# Side chains at the interface of a QueH minibinder

The target, the epoxyqueuosine reductase QueH from Bacillota: MEGPERILLHTCCGPCAVHPHRALVEEGFRVTAFFYNPNIQPSREHRRRLDALRDFAGRVGLEVVTGGDYRPEEHLRATLDIHGDRARRCRACYDLRLGAAAEEASRRGFPAFTTTLLVSPYQLHDEVRRAGEAAAARTGGRVAFLYRDFRPGWKEGVAASREMGLYRQPYCGCLWSEVERYERPRS

The starting design, a 66-residue minibinder: NKSEEEMEEIYELIDRVYDMRLKIEEEKKKPKGEDSEEKLKELKEELEEMLEELYRLIIRVFRERQ

A model of the two together, with the target as the first chain:
Amino acid sequence: MEGPERILLHTCCGPCAVHPHRALVEEGFRVTAFFYNPNIQPSREHRRRLDALRDFAGRVGLEVVTGGDYRPEEHLRATLDIHGDRARRCRACYDLRLGAAAEEASRRGFPAFTTTLLVSPYQLHDEVRRAGEAAAARTGGRVAFLYRDFRPGWKEGVAASREMGLYRQPYCGCLWSEVERYERPRS
Amino acid sequence: NKSEEEMEEIYELIDRVYDMRLKIEEEKKKPKGEDSEEKLKELKEELEEMLEELYRLIIRVFRERQ
Repeated sequence: MEGPERILLHTCCGPCAVHPHRALVEEGFRVTAFFYNPNIQPSREHRRRLDALRDFAGRVGLEVVTGGDYRPEEHLRATLDIHGDRARRCRACYDLRLGAAAEEASRRGFPAFTTTLLVSPYQLHDEVRRAGEAAAARTGGRVAFLYRDFRPGWKEGVAASREMGLYRQPYCGCLWSEVERYERPRS
Repeated sequence: NKSEEEMEEIYELIDRVYDMRLKIEEEKKKPKGEDSEEKLKELKEELEEMLEELYRLIIRVFRERQ
């Protein structure tokens, strides 16, 4: 036996990893975080969110790997023509990120992957699941997408991330969501 | 190469947009008043102009490079 089953966890940020990591470890998995988020723009914001993930990871013994060089043009290209339609934009973004997670899991010999996107009540949960399942299918069965509804742990994860002092922002990090955040009427 | 230089222009403008949003966030921390509200309006208008410029640049680089 080589020890507990490995899983690659696509991670969007440090705070969003708190509960999913804990839940997966409690299920008996050995977790590796995969940070691949070309949607996070600009480079300074991307680095700050990666640093927050590494801070969390250091506290809990979580291995972090990345998807190579930062290439925000991949997200810009995928969303340029549909950026005003939030649902279509986010679906394209999920496909981009979870497609990369499935390929990375396959390349590294992971039998399965999942994502911290499934913890947020503000994401299009069913579209995240669809994108993960589609990405896994494209591997021809080499990698499974492990669906978990992490949303029940959202508030606990937020509270823990605040106690740790992890960097948080009220938008997903993409240019288009940043624009929408600051164009809204005062709440 | 030329494609690389054009992408760098996009990155620089995205970074300037981010700086403008930081300026807006700092102005929001100031005590509310007529001067602060007028300054915020000016910053937001400037940001909108920058976003229009950014969109045109992305279109030029990705689709109108001929």

The binder's two helices meet a site that takes in target residues P42 to E45, P72 to H83, and Y171 to the end of the chain. No design here has been made or tested; all structures and binding effects are computed. Each round swaps binder residues in the current lead, initially the starting design, and is judged against it.

## Nonpolar and aromatic contacts

Round 1. Binder L51, on helix 2, rests against target V179. Does L51->I favor or disfavor binding?

Prediction: neither, so the lead stands. Isoleucine also meets V179, which seems to accept either branching pattern.

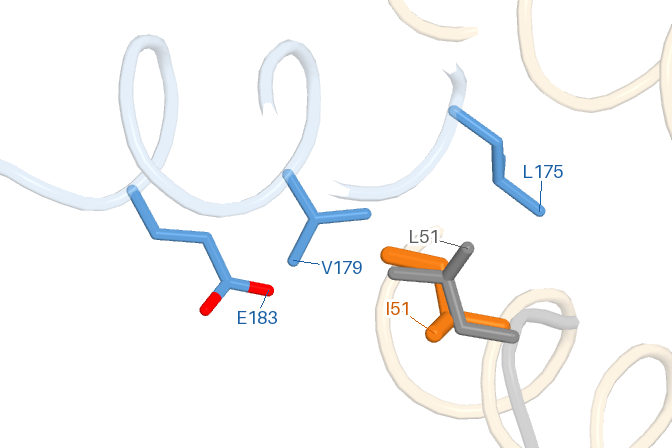
L51->I near target L175, V179 and E183, with the old side chain gray, the new one orange and target residues blue. These views use one predicted model apiece and draw its polar contacts as dashes; the text counts only contacts that most of the models share.

Round 2. Binder I14, on helix 1, touches target P42. Is the I14->V variant a stronger binder?

Prediction: no, weaker, and it is dropped. The modelled placement is too uncertain to read contacts from. Valine may be too short to fill this space.

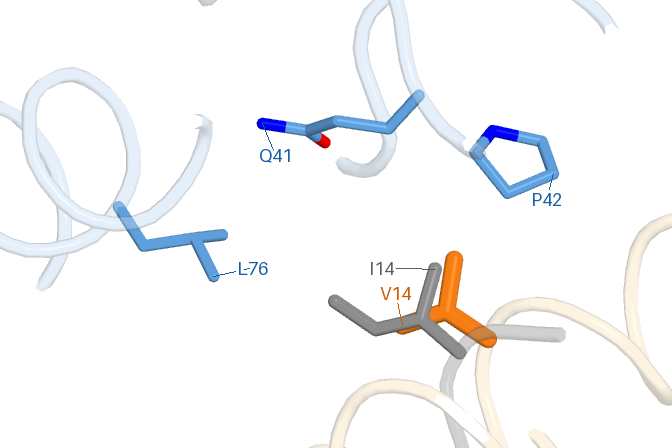
I14->V near target Q41, P42 and L76.

Round 3. Binder Y11 lies against target P72 and hydrogen-bonds to E73. Gain, loss or no change from Y11->F?

Prediction: gain, giving a new lead. Phenylalanine contacts target P72, E73 and L76, while binder I14 picks up target L175. Shedding the hydroxyl probably lets the ring settle against nonpolar surface, outweighing the lost hydrogen bond.

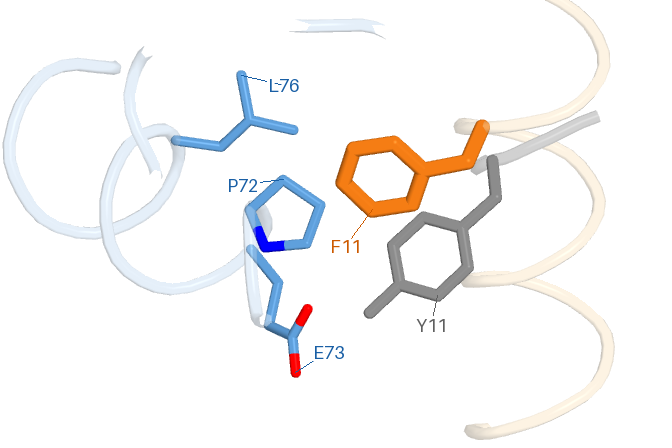
Y11->F near target P72, E73 and L76.

Round 4. Binder L47 grazes target Y182, while binder L51 touches V179 and binder F62 covers R77 and L80. L47->A + L51->Y + F62->Y: keep or toss?

Prediction: toss; binding worsens. A47 loses contact, although Y51 spreads over target L175, W176, V179 and R184, and Y62 adds L76. Crowding or buried hydroxyls could be responsible, but no swap can be singled out.

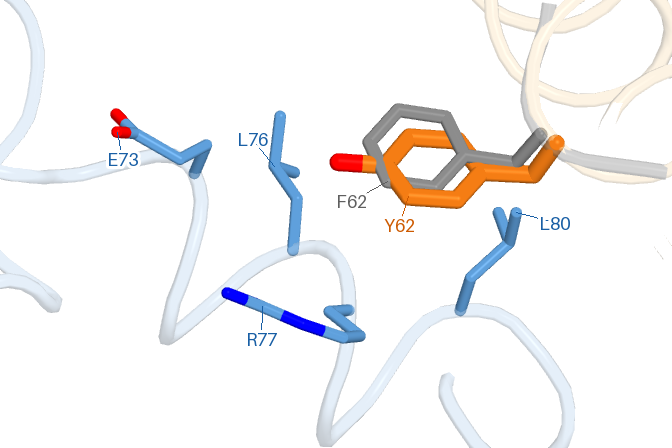
F62->Y near target E73, L76, R77 and L80.

## The target's R44 and the L80 patch

Round 5. Binder D15 touches target P42 and holds R44 through a salt bridge and a backbone hydrogen bond. Does D15->E help or hurt binding?

Prediction: it hurts badly, and aspartate stays. Glutamate preserves those contacts, so the local chemistry offers no explanation. Elsewhere, binder R63 loses its salt bridge to target D81, and binder R21 comes close to the like-charged target R181.

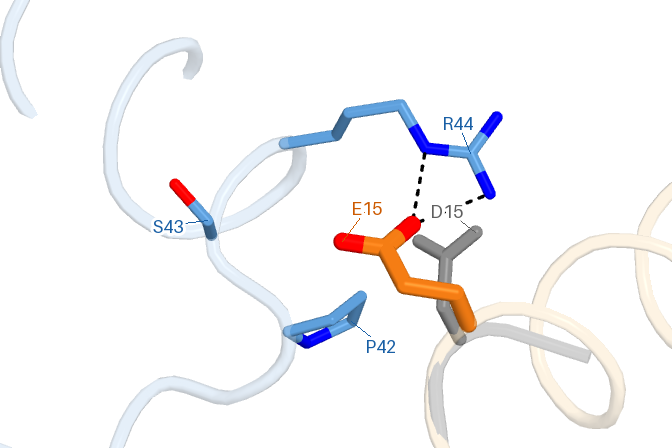
D15->E near target P42, S43 and R44.

Round 6. Binder I58, on helix 2, leans on target L80. Does I58->M make a stronger binder?

Prediction: yes, and it becomes the current lead. Methionine reaches target L76 and W176 as well as L80. Its long, flexible chain probably follows this hydrophobic patch better than branched isoleucine does.

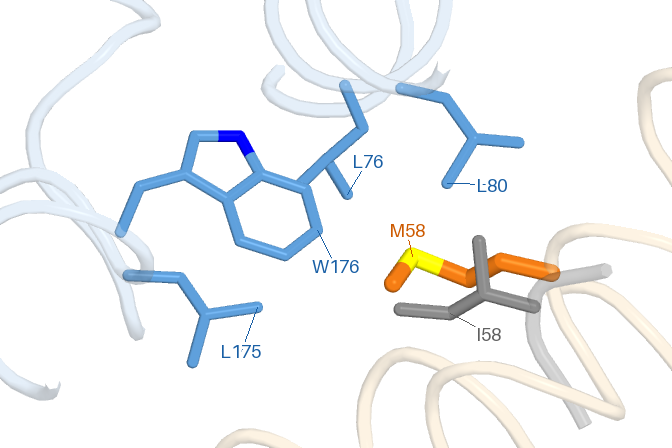
I58->M near target L76, L80, L175 and W176.

Round 7. Binder Y55 sits against target L80 and H83, and binder R63 forms a salt bridge with target D81. Is Y55->F + R63->L a gain, a loss or no change?

Prediction: no change, and neither swap is adopted. F55 has no lasting target contact, while L63 settles on L80. The old contacts may be dispensable, or the new one may offset their loss.

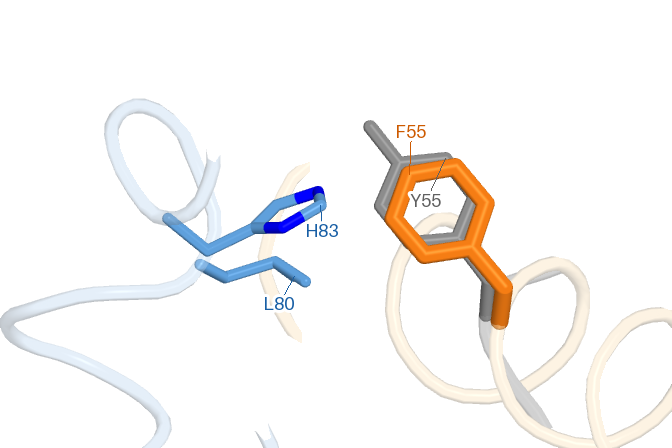
Y55->F near target L80 and H83.

Round 8. In the lead that now carries M58, binder D15 still engages target P42 and R44. Keep or toss D15->E here?

Prediction: either; binding is unaffected, and D15 remains. Glutamate again reproduces the contacts, this time without changes elsewhere. The large loss in round 5 may therefore reflect that background or variability in the calculation.

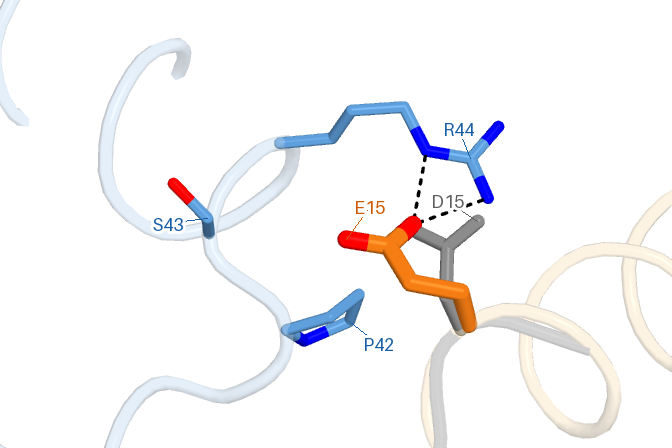
D15->E near target P42, S43 and R44.

Round 9. Binder R63, near the end of helix 2, pairs with target D81. Does R63->Y favor or disfavor binding?

Prediction: neither, so arginine stays. Tyrosine lies against target L80 and D81 and hydrogen-bonds to the latter. Together with round 7, this suggests that the position does not need a positive charge.

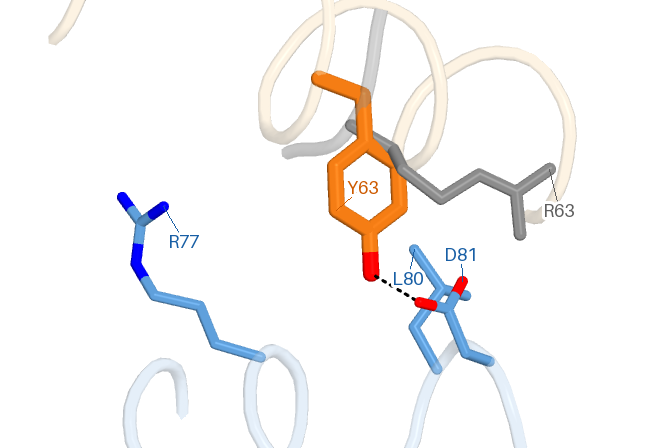
R63->Y near target R77, L80 and D81.

## Around the target's E178 and Y182

Round 10. Binder R21 lies along target E178 and Y182, with a salt bridge to E178 and a hydrogen bond to Y171. Is the R21->V variant a stronger binder?

Prediction: no, far weaker, and it is discarded. Valine still touches E178 and Y182, but the polar bonds vanish, the binder shifts, and its D15 leaves target P42. The lost bonds need not be the cause: valine branches close to the backbone and may fit this helical position poorly.

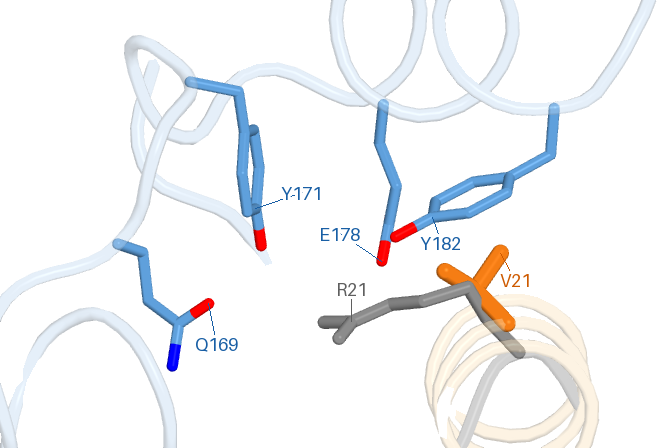
R21->V near target Y171, E178 and Y182.

Round 11. Binder S3 has no regular partner. Binder Y18 touches target P42, R44 and E45, hydrogen-bonding to the last, and binder E48 sits near the like-charged target E183. Gain, loss or no change from S3->Y + Y18->H + E48->F?

Prediction: gain, and all three enter the lead. Y3 hydrogen-bonds to target R77, H18 keeps P42 and hydrogen-bonds to E178, and F48 covers Y182, E183 and R184. Binder K41 and K44 also reach target P185. Replacing charge repulsion with aromatic packing plausibly helps, but the credit cannot be divided.

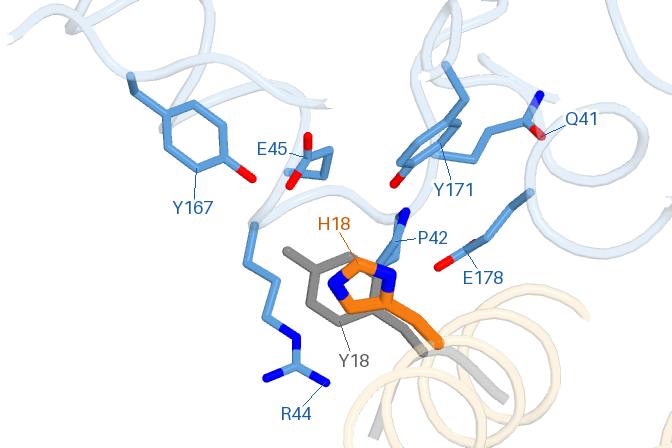
Y18->H near target P42, R44, E45 and E178.

Round 12. Binder Y3 hydrogen-bonds to target R77, binder L47 touches Y182, and binder Y55 meets L80 and H83. Y3->R + L47->N + Y55->H: keep or toss?

Prediction: toss; binding weakens. R3 and N47 find no stable partners, and H55 only brushes target L80, H83 and W176. Binder I24 and F48 also leave target Y182. Thinner nonpolar packing is a likely cause, though the individual effects are unknown.

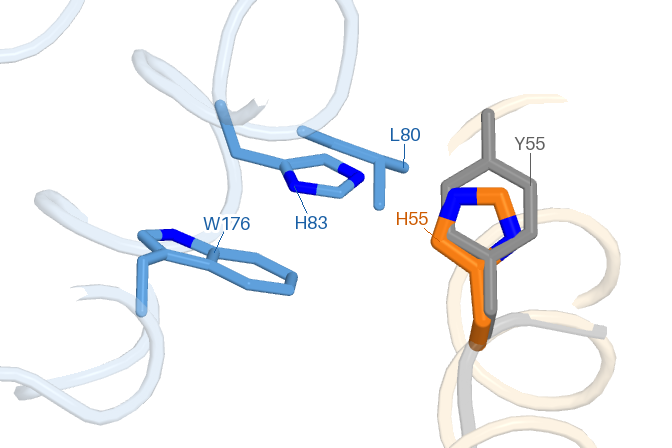
Y55->H near target L80, H83 and W176.

## The hydrophobic center and its rim

Round 13. Binder M58 nestles among target L76, L80 and W176. Does M58->F help or hurt binding?

Prediction: it hurts greatly, so methionine stays. Phenylalanine retains those partners and adds target L175, but binder I59 comes off target L80. A rigid ring is probably too bulky here, even though it touches more of the target.

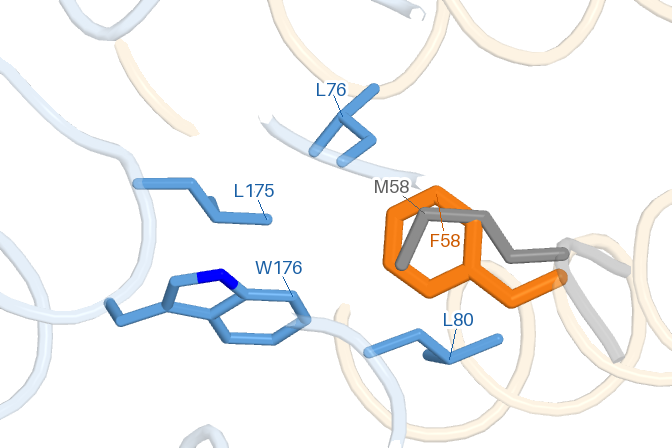
M58->F near target L76, L80, L175 and W176.

Round 14. Binder I14 now spans target P42 and L76. Does the I14->L variant bind more strongly?

Prediction: no, about as well, and I14 is retained. Leucine keeps target L76 and trades P42 for L175. Set beside valine's result, this suggests that size matters more than the exact branching.

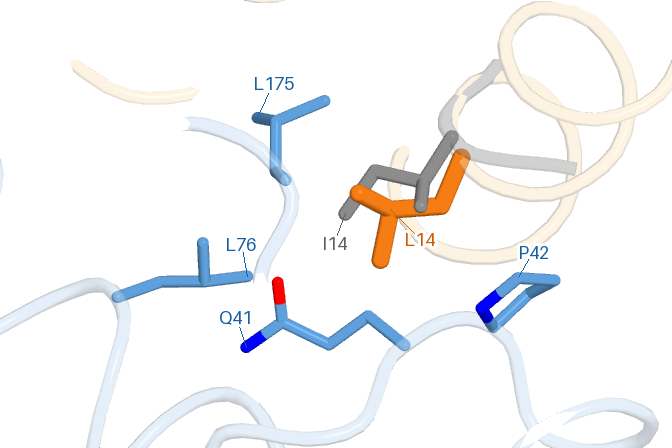
I14->L near target P42, L76 and L175.

Round 15. Binder E25 hydrogen-bonds to target Y182, and binder Y55 rests on L80 and H83. Is E25->D + Y55->E a gain, a loss or no change?

Prediction: a large loss, leaving the lead as it is. The shorter D25 hardly reaches Y182. E55 hydrogen-bonds to target H83 but abandons L80, as does binder I59. Reduced reach and a charge beside a hydrophobic patch could each contribute.

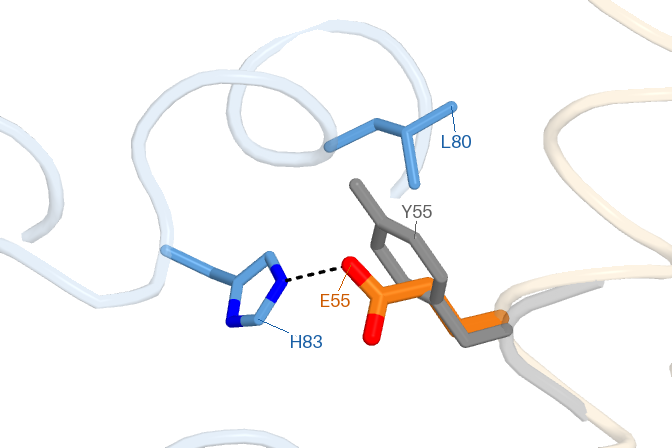
Y55->E near target L80 and H83.

Round 16. Binder M7 touches target E73, while binder R21 lies against E178 and Y182 and retains its salt bridge to E178. Keep or toss M7->L + R21->A?

Prediction: keep; binding improves, making this the current lead. L7 stays on E73, A21 still touches E178 and Y182, and binder E25 gains a salt bridge to target R181. Arginine is thus dispensable here, perhaps because binder H18 now bonds to E178. Alanine also suits a helix better than valine, but neither swap is tried alone.

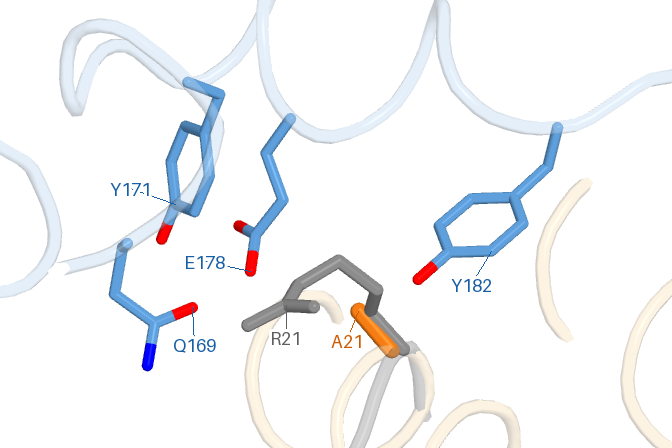
R21->A near target Y171, E178 and Y182.

Round 17. Binder E45 touches target P185, and binder Y55 touches target L80. Does E45->K + Y55->I favor or disfavor binding?

Prediction: neither, and the lead is unchanged. K45 loses contact, I55 moves to target W176, and binder F62 leaves L80 while binder L51 picks up L175. The altered packing may roughly balance out.

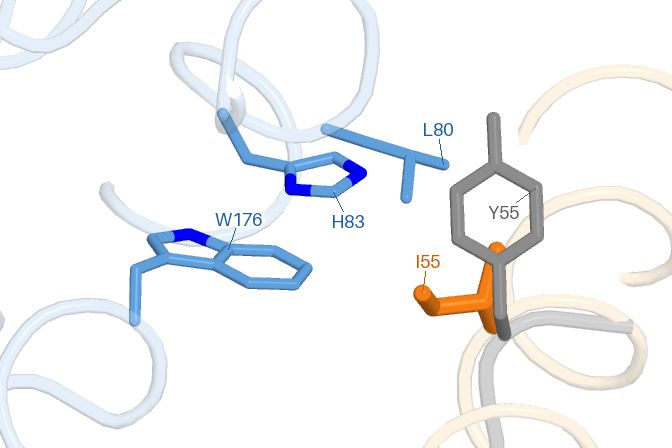
Y55->I near target L80, H83 and W176.

## What the target wants

The best design is the round 16 lead, carrying S3->Y + M7->L + Y11->F + Y18->H + R21->A + E48->F + I58->M. Its interface is modelled with confidence, and it is predicted to bind far better than the start.

Its sequence: NKYEEELEEIFELIDRVHDMALKIEEEKKKPKGEDSEEKLKELKEELFEMLEELYRLMIRVFRERQ

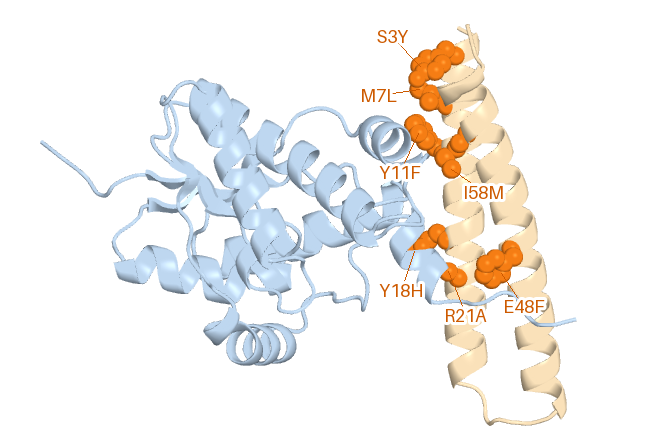
The final complex, with the target pale blue, the binder pale orange and side chains that differ from the start as orange spheres.

The predictions favor a well-fitted hydrophobic center over target P72, L76, L80, L175, W176 and V179. The clearest preferences are phenylalanine at binder position 11 and flexible methionine at 58. Binder positions 14 and 51 accept leucine or isoleucine, with L54, I59 and F62 completing the surface.

At the rim, the favored design sets binder D15 and D19 against target R44, H18 against E178, and E25 against R181 and Y182. Binder L47 and F48 cover target Y182, and Y3 reaches R77. Support for Y3, L7, H18, A21 and F48 comes only from combined swaps. Binder position 63 appears tolerant.

The predictions argue against valine at binder positions 14 and 21 and phenylalanine at 58. With less certainty, they also disfavor trimming binder L47 or E25, or putting histidine or glutamate at 55. Extra contacts alone do not ensure a predicted gain; fit seems to matter more.